Student: The target is a Campylobacter beta-lactamase, possibly just one domain: MRAVSRGEWANAVQYFTAACYNYNDNEAGSCKELGVIYEYGKGGAGPQRVKKNDALSKQAYAQCCKKSGGLMRECCKKVGK

The starting nanobody is: QVQLQESGGGLVQAGGSLRLSCATSTHLSNIEKAAWFRQAPGKEREFVAVLYLSDGRTDYANSVKNRFTISRDNAKNTVYLQMNSLKPEDTAVYYCAALGKGRYGGYSYESLNWGQGTQVTVSS

The predicted pose of the binder on its target:
């Protein structure tokens, strides 16, 4: 994740959340990226910190699997499908 | 973000044929796979066909096998669905999808995008 490798993790979550859940019903890959960020947590103690959150990670992967029609298999595997 | 526009839907009698087009906003060399799905009223969107653009492999839902063919034209950046021997059960909105690249701040990620759909109505 190149822009997020510059430490802008909270901004990345904001962007991917909007793309995954809000009005961009036609794009699924942002949900996968969001799932990864919440699976691991990012940004240490800085102002761009995103804490690990397994519930939000699983929710994002489930949305990825659903929005991709199963075509993004990695997402579906994360939620047992 | 790859933009997709379906066309070619319409009203057709059972036994007839239609060809759907999915125009992409990028060269098809930038797309890993393209697919067709359909959604009948009151039902979930269901898989119809997929084309893997790197090697040309295809796969189809059992309900359309031997009647529908997915194909592409690289010069036109367009993916097609040829639909033959149409049945009333094929009535649905047909959507194309493409797995390609999205970007965030210079970062490239897998992006799966959908078109807006085209209506196919098959009368008996």
């Amino acid at each position: 994740m190149r822009a997020v490798s510059r430490g802008e993790w909270a901004n990345a979550v904001q962007y991917f959340t909007a793309a995954c859940y809000n009005y961009n019903d036609n794009e699924a890959g942002s949900c996968k990226e969001l799932g990864v960020i919440y699976e691991y947590g990012k940004g240490g103690a800085g102002p761009q910190r995103v804490k690990k959150n397994d519930a939000l990670s699983k929710q994002a992967y489930a949305q990825c699997c659903k929005k991709s029609g199963g075509l993004m298999r990695e997402c579906c595997k994360k939620v047992g499908k | 973000q790859v933009q997709l526009q379906e066309s070619g839907g319409g009203l057709v009698q059972a036994g007839g044929s239609l060809r759907l087009s999915c125009a992409t906003s990028t060269h098809l060399s930038n797309i890993e796979k393209a697919a067709w799905f359909r959604q009948a009223p009151g039902k979930e969107r269901e898989f119809v066909a997929v084309l893997y653009l790197s090697d040309g492999r295809t796969d189809y839902a059992n309900s359309v096998k031997n009647r529908f063919t997915i194909s592409r034209d690289n010069a036109k950046n367009t993916v097609y669905l040829q639909m033959n021997s149409l049945k009333p059960e094929d009535t649905a909105v047909y959507y194309c999808a493409a797995l390609g690249k999205g970007r965030y701040g210079g970062y490239s990620y897998e992006s799966l995008n959908w078109g807006q759909g085209t209506q196919v109505t098959v009368s008996s």

How does it sit?

Tutor: All structures and binding outcomes here are computed predictions, not measurements. Numbering runs sequentially along each chain. In the binder's CDR3 loop, Y104, Y107 and Y109 cover a patch including target M1, F16 and E33, while L112 rests against target S68, L71 and M72. Binder K33 and A35 in CDR1 and framework F37 also meet target L71, and framework W114 hydrogen-bonds to the target backbone at N26 and K67.

Student: How would you categorise the binder mutant Y107K+Y109F+L112I? The tyrosines hydrogen-bond to target E33 and S30 respectively, and the leucine's backbone to target A28.

Tutor: Strongly affinity-reducing, by prediction. No reliable pose emerges. Losing both tyrosine hydrogen bonds may contribute.

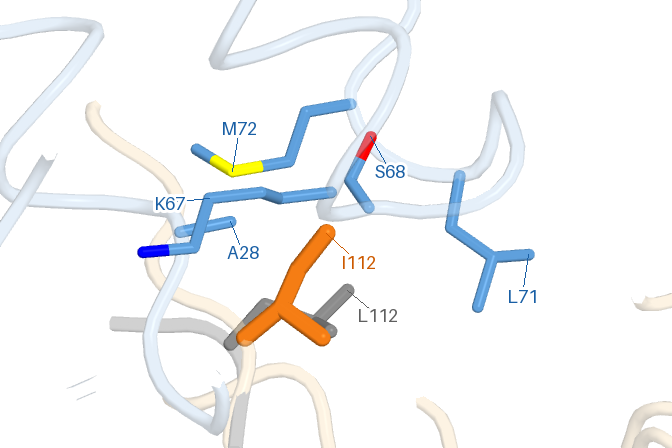
L112I overlaid on the baseline pose near target S68, L71 and M72, with the old side chain gray, the new orange and the target blue. The close-ups each come from a single predicted structure, whose polar contacts are dashed; the description keeps to bonds found in a majority of the models.

Student: Is Y104R+L112P worth keeping? The tyrosine touches target A12, Y15 and F16, and the leucine has that backbone bond.

Tutor: No, predicted binding declines sharply, and the placement is uncertain. Proline lacks a backbone NH, and arginine may suit the aromatic patch poorly.

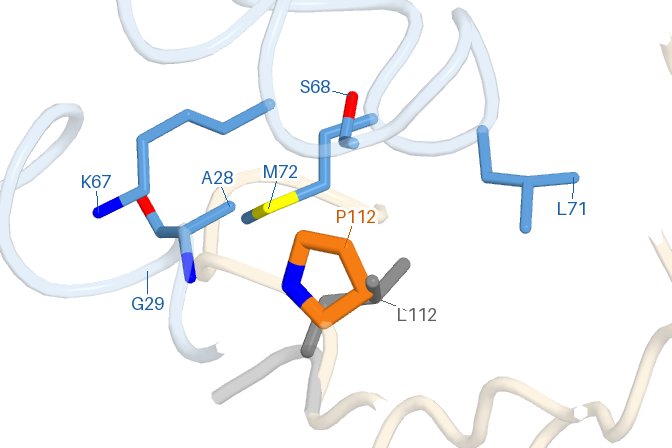
L112P overlaid on the baseline pose near target A28 and L71.

Student: What does A97G+Y107K+L112F do? In CDR3, the alanine grazes target L71, the leucine lies against it, and the tyrosine meets target M1, R2 and E33.

Tutor: Predicted binding strength falls steeply. There is no dependable pose to explain why, though lysine's charge evidently cannot rescue this combination.

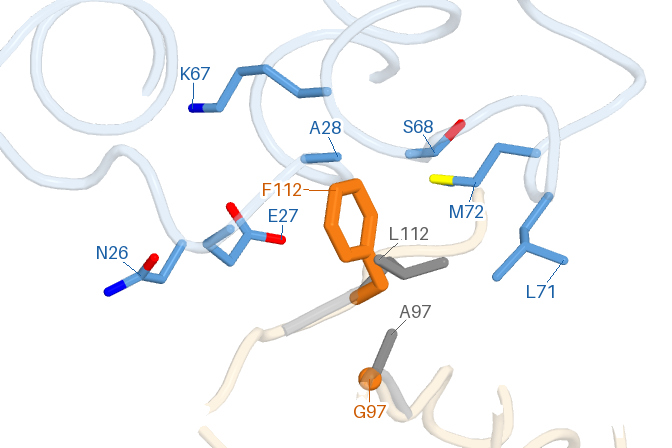
L112F and A97G overlaid on the baseline pose near target S68 and L71.

Student: How about Y109F+S111G, which removes hydroxyls bonding to target S30 and E27?

Tutor: It is modelled as heavily affinity-reducing, with no settled pose. Those bonds may position CDR3, and glycine could also loosen the loop.

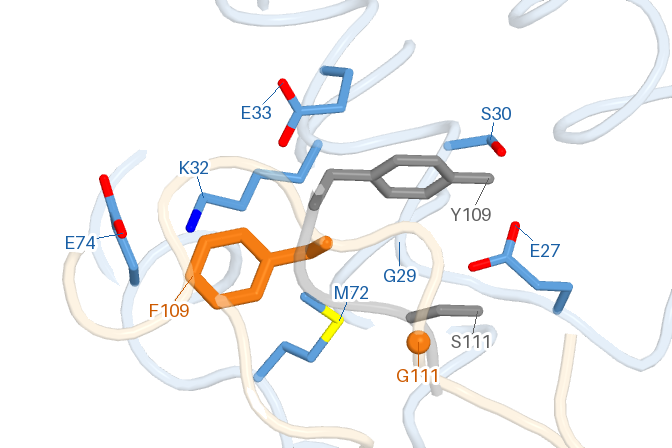
Y109F and S111G overlaid on the baseline pose near target E27 and S30.

Student: Would you keep Y104H+L112F, changing the residues against target F16 and L71 respectively?

Tutor: No, expected binding drops greatly, and the complex is poorly defined. Histidine offers less hydrophobic surface, and phenylalanine may crowd the leucine's site.

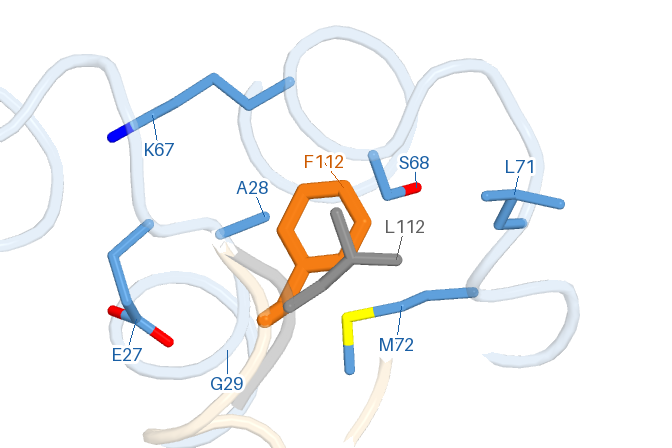
L112F overlaid on the baseline pose near target L71 and M72.

Student: What is the impact of Y52E+G102R+L112V? Only the leucine has steady contacts, with target A28, S68, L71 and M72.

Tutor: Predicted binding strength increases, making this the baseline. In CDR3, R102 forms a salt bridge with target E27, and V112 keeps the packing without the A28 backbone bond. Binder E52, in CDR2, has no lasting contact, while S111 gains a bond to target G29's backbone. Charge pairing and a more compact side chain plausibly help, but neither is isolated.

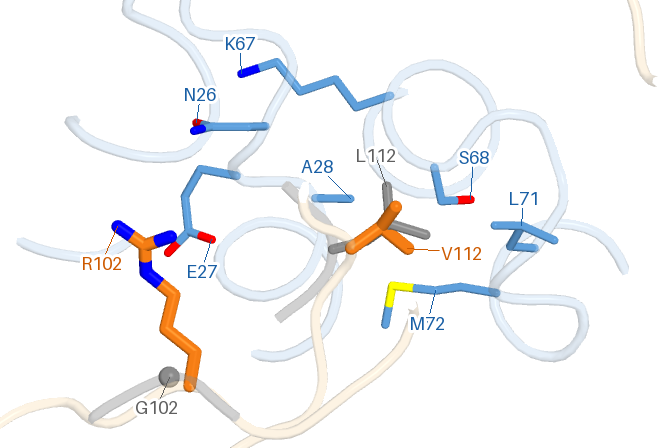
L112V and G102R with target E27, S68, L71 and M72.

Student: How would you class Y109R+E110Y+V112F? The tyrosine bonds to target E27 and S30, the glutamate sits near like-charged target E74, and the valine touches target S68, L71 and M72.

Tutor: As severely affinity-reducing in the prediction. The pose shifts: Y110 reaches target G29 and M72, and F112 meets target G69, but R109 touches only target E27, and R102 loses its salt bridge. The new packing apparently cannot replace the old arrangement.

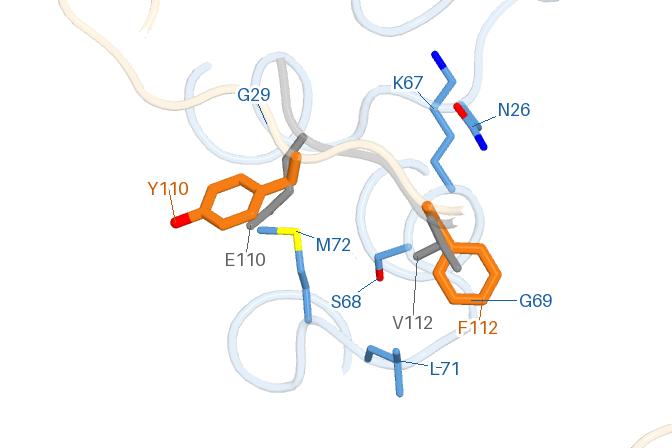
V112F and E110Y near target G29, G69 and M72, with the old binder overlaid on the new pose.

Student: Is Y104F+Y109K+E110R worth adopting? Both tyrosines touch target F16, and the glutamate is the one near target E74.

Tutor: No, computed binding is far weaker. In a shifted pose, R110 pairs with target E27 and K109 meets target D25, but F104 has no steady partner and Y107 loses its bond to target E33. Disrupted tyrosine contacts probably outweigh the new charge pairing.

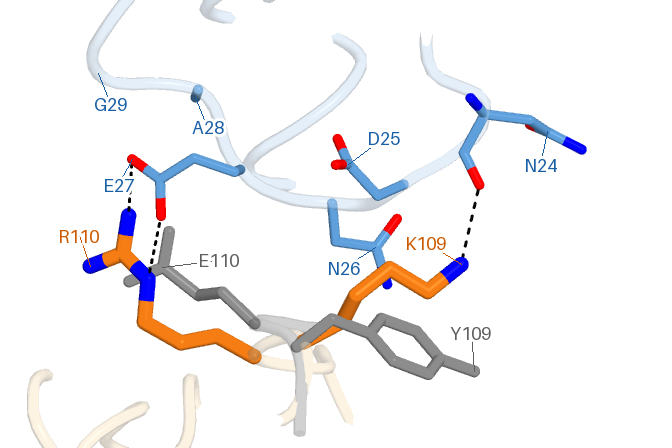
Y109K and E110R near target D25 and E27, with the old binder overlaid on the new pose.

Student: What follows from Y104R+G105T? The tyrosine covers target M1, A3, Y15 and F16, and the glycine shares a backbone bond with that M1.

Tutor: Modelled binding strength decreases greatly, without a trustworthy pose. The ring is lost, and threonine may resist a backbone shape that glycine allows.

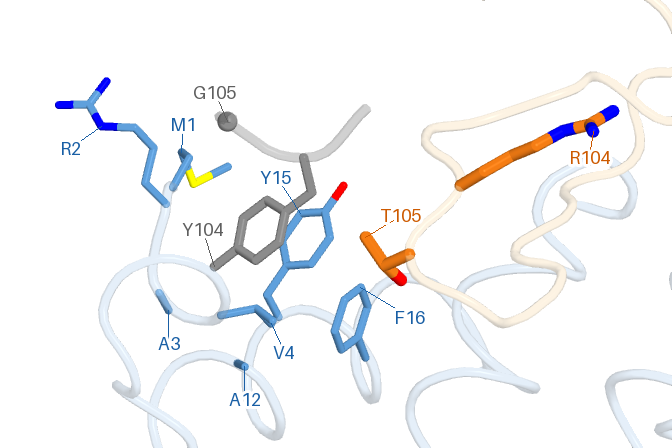
Y104R and G105T overlaid on the baseline pose near target M1, Y15 and F16.

Student: Which category fits N30R+R57S+V112L? The first two, in CDR1 and CDR2, lack steady contacts, while the valine meets target S68, L71 and M72.

Tutor: Strongly affinity-reducing, as predicted. Leucine keeps target S68 and L71 but not M72, binder S111 loses its bond to target G29, and R30 and S57 stay unengaged. The longer side chain may displace the loop.

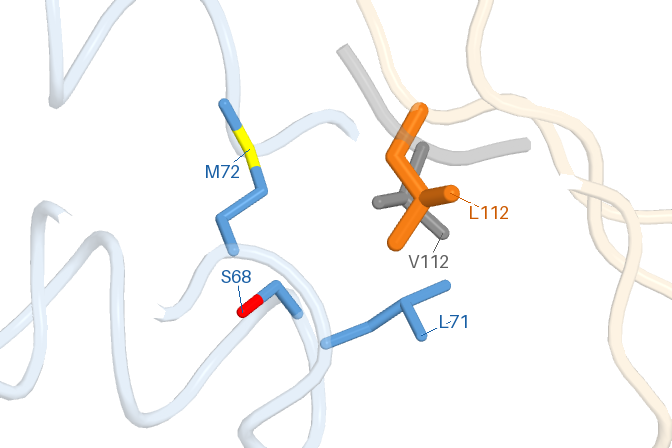
V112L with target S68, L71 and M72.

Student: Should V50Y+Y104K+S111L stay? The CDR2 valine brushes target L71, the tyrosine covers target Y15 and F16, and the serine bonds to target E27, A28 and G29.

Tutor: No, predicted binding deteriorates badly, leaving no clear pose. One possible cause is that leucine cannot supply serine's side-chain hydrogen bonds.

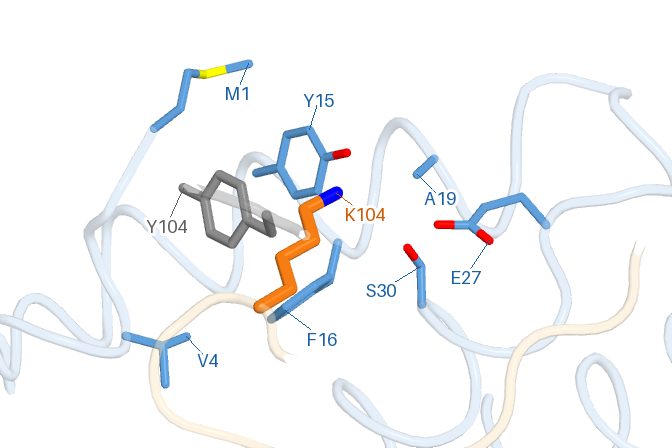
Y104K overlaid on the baseline pose near target Y15 and F16.

Student: How does E52S+V112L affect things? The glutamate has no regular partner, and the valine sits on target S68, L71 and M72.

Tutor: Expected binding strength drops sharply. Binder S52 stays unengaged, and leucine gains target A28 but loses M72. Binder S111 again loses target G29, suggesting valine fits better, although leucine never arrives alone.

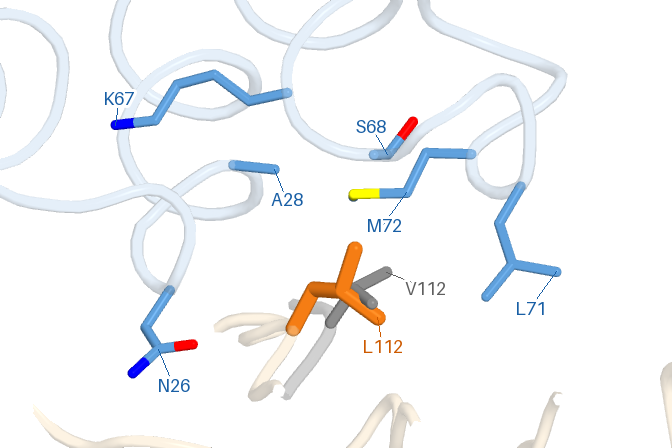
V112L with target A28, S68, L71 and M72.

Student: How do you categorise S111H+V112T? The serine bonds to target E27 through G29, and the valine touches target L71 and M72.

Tutor: The prediction is heavily affinity-reducing, with uncertain docking. Histidine may be too bulky there, and threonine puts a hydroxyl beside hydrophobic partners.

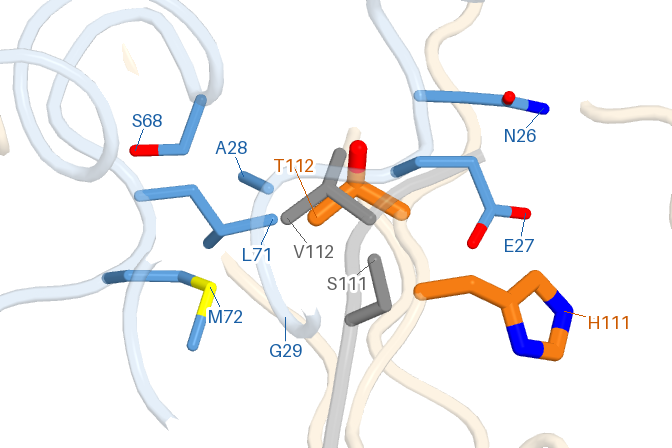
V112T and S111H with target E27, A28, G29 and L71.

Student: Is N30R+A97F worth keeping? The asparagine has no steady contact, and the alanine only skims target L71.

Tutor: Yes, predicted binding improves, and this becomes the baseline. F97 lies against target S68 and L71, while R30 remains unengaged and R102 loses its salt bridge. The ring may fill spare space, though its contribution is not isolated.

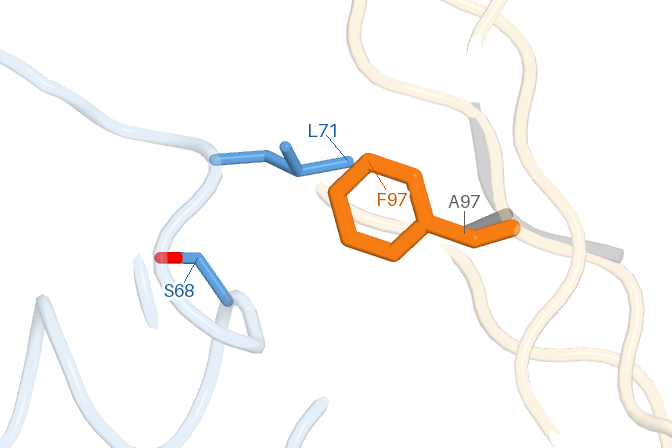
A97F with target S68 and L71.

Student: What is the effect of V50P+Y107N+Y109S? The valine grazes target L71, both tyrosines now touch target M1, and Y107 also meets target V4 and E33.

Tutor: Computed binding strength falls a long way, with no convincing pose. Small polar residues probably cannot replace the rings, and proline may distort CDR2.

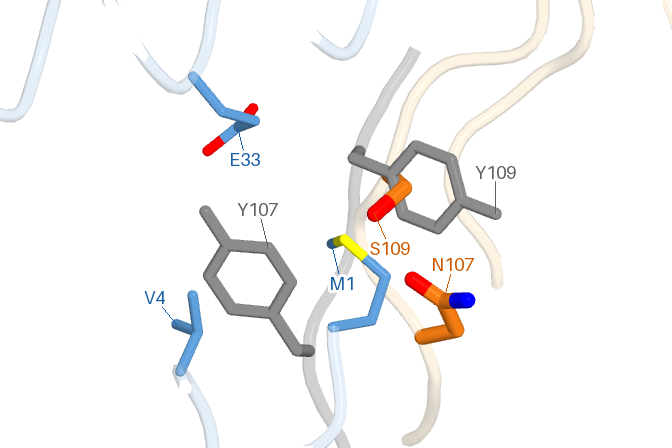
Y107N and Y109S overlaid on the baseline pose near target M1, V4 and E33.

Student: Where does F97G+Y104V+Y107E belong? The phenylalanine touches target S68 and L71, and the tyrosines bond to target R2 and E33 respectively.

Tutor: Among mutants predicted to be strongly affinity-reducing. Its placement is unresolved, but aromatic surface disappears, and glutamate could repel target E33.

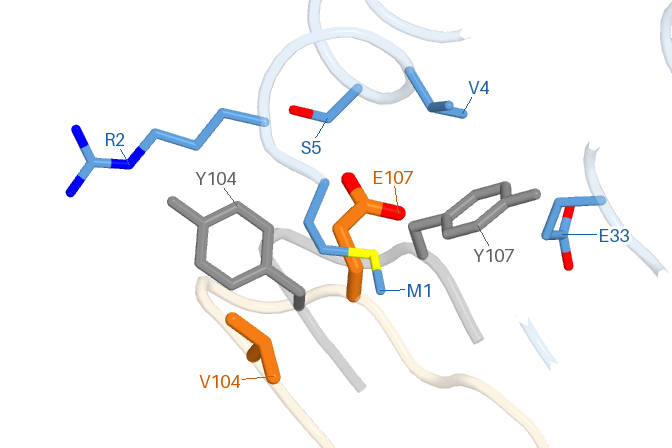
Y107E and Y104V with target M1, R2 and E33.

Student: Would you adopt Y104D+Y107W? Both tyrosines lean on target M1 besides making those bonds.

Tutor: No, modelled binding declines steeply, and no pose is reliable. Aspartate offers little packing, and tryptophan may not reproduce tyrosine's bond to target E33.

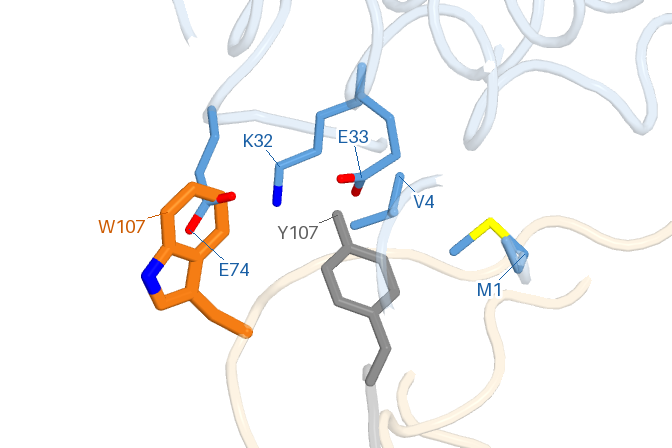
Y107W overlaid on the baseline pose near target M1, V4 and E33.

Student: What does L53I+F97A+V112L do? The CDR2 leucine has no steady contact, the phenylalanine meets target S68 and L71, and the valine now touches target A28 and M72.

Tutor: Predicted binding strength decreases greatly. The pose shifts, I53 and A97 lack stable contacts, L112 moves onto target S68 and L71, and W114 loses its bond to target N26. Leucine at 112 again seems a poor fit.

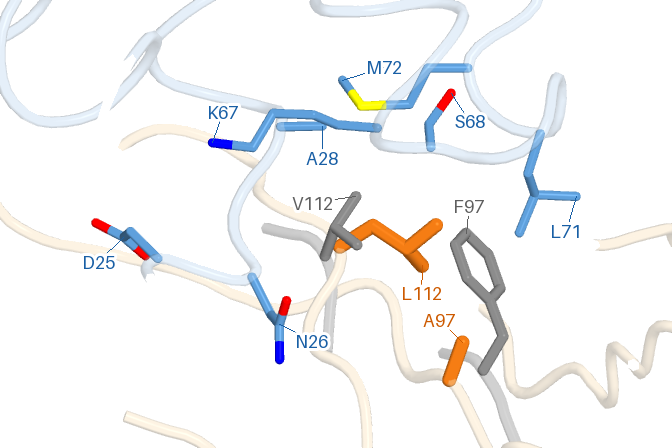
V112L and F97A with target N26, S68 and L71.

Student: How would you categorise D55S+F97A+S111N? The phenylalanine rests on target S68 and L71, while neither the CDR2 aspartate nor the serine currently has a steady partner.

Tutor: Affinity-enhancing, by prediction, so it becomes the baseline. N111 hydrogen-bonds to the target backbone at N26, A28 and G29, and R102 regains its salt bridge with target E27. Binder S55 stays unengaged and A97 only brushes target L71. The amide's bonds may anchor the loop well enough to make the ring dispensable, though the mutations come together.

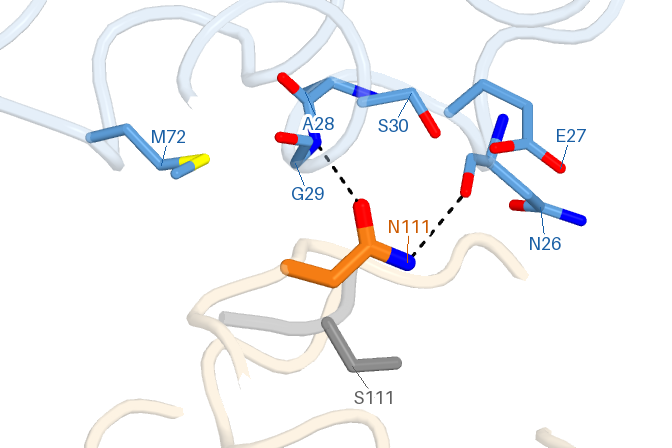
S111N with target N26, A28 and G29.

Student: Which design is best overall?

Tutor: That one, predicted to bind far better than the start. It carries N30R+Y52E+D55S+G102R+S111N+L112V: QVQLQESGGGLVQAGGSLRLSCATSTHLSRIEKAAWFRQAPGKEREFVAVLELSSGRTDYANSVKNRFTISRDNAKNTVYLQMNSLKPEDTAVYYCAALGKRRYGGYSYENVNWGQGTQVTVSS

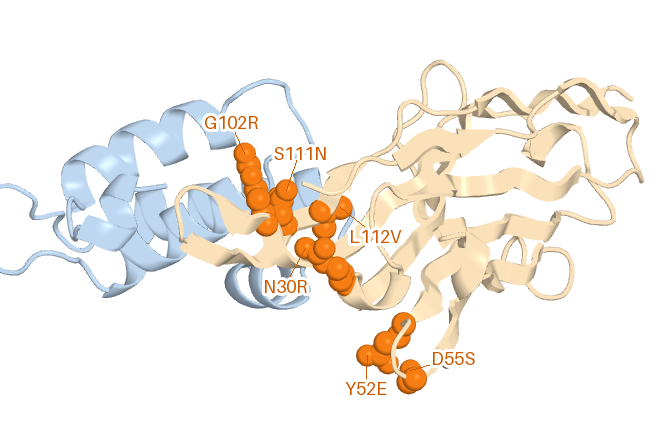
The final complex, with the target pale blue, the binder pale orange and side chains differing from the start as orange spheres.

Student: So what does this target want from a binder?

Tutor: The predictions favor asparagine at 111 to bond with the target backbone around N26 to G29, arginine at 102 opposite target E27, and compact, hydrophobic valine at 112 against target S68, L71 and M72. They favor keeping tyrosines at 104, 107 and 109 across target M1, V4, G29 and E33. The framework adds F37 and W114 around target G69, and R45 paired with target D25. Binder position 97 can be alanine or phenylalanine, depending on context.

They argue against replacing those tyrosines, against glycine, leucine or histidine at 111, and against larger residues, proline or threonine at 112. Every mutant combines mutations, so each single-position preference remains an inference.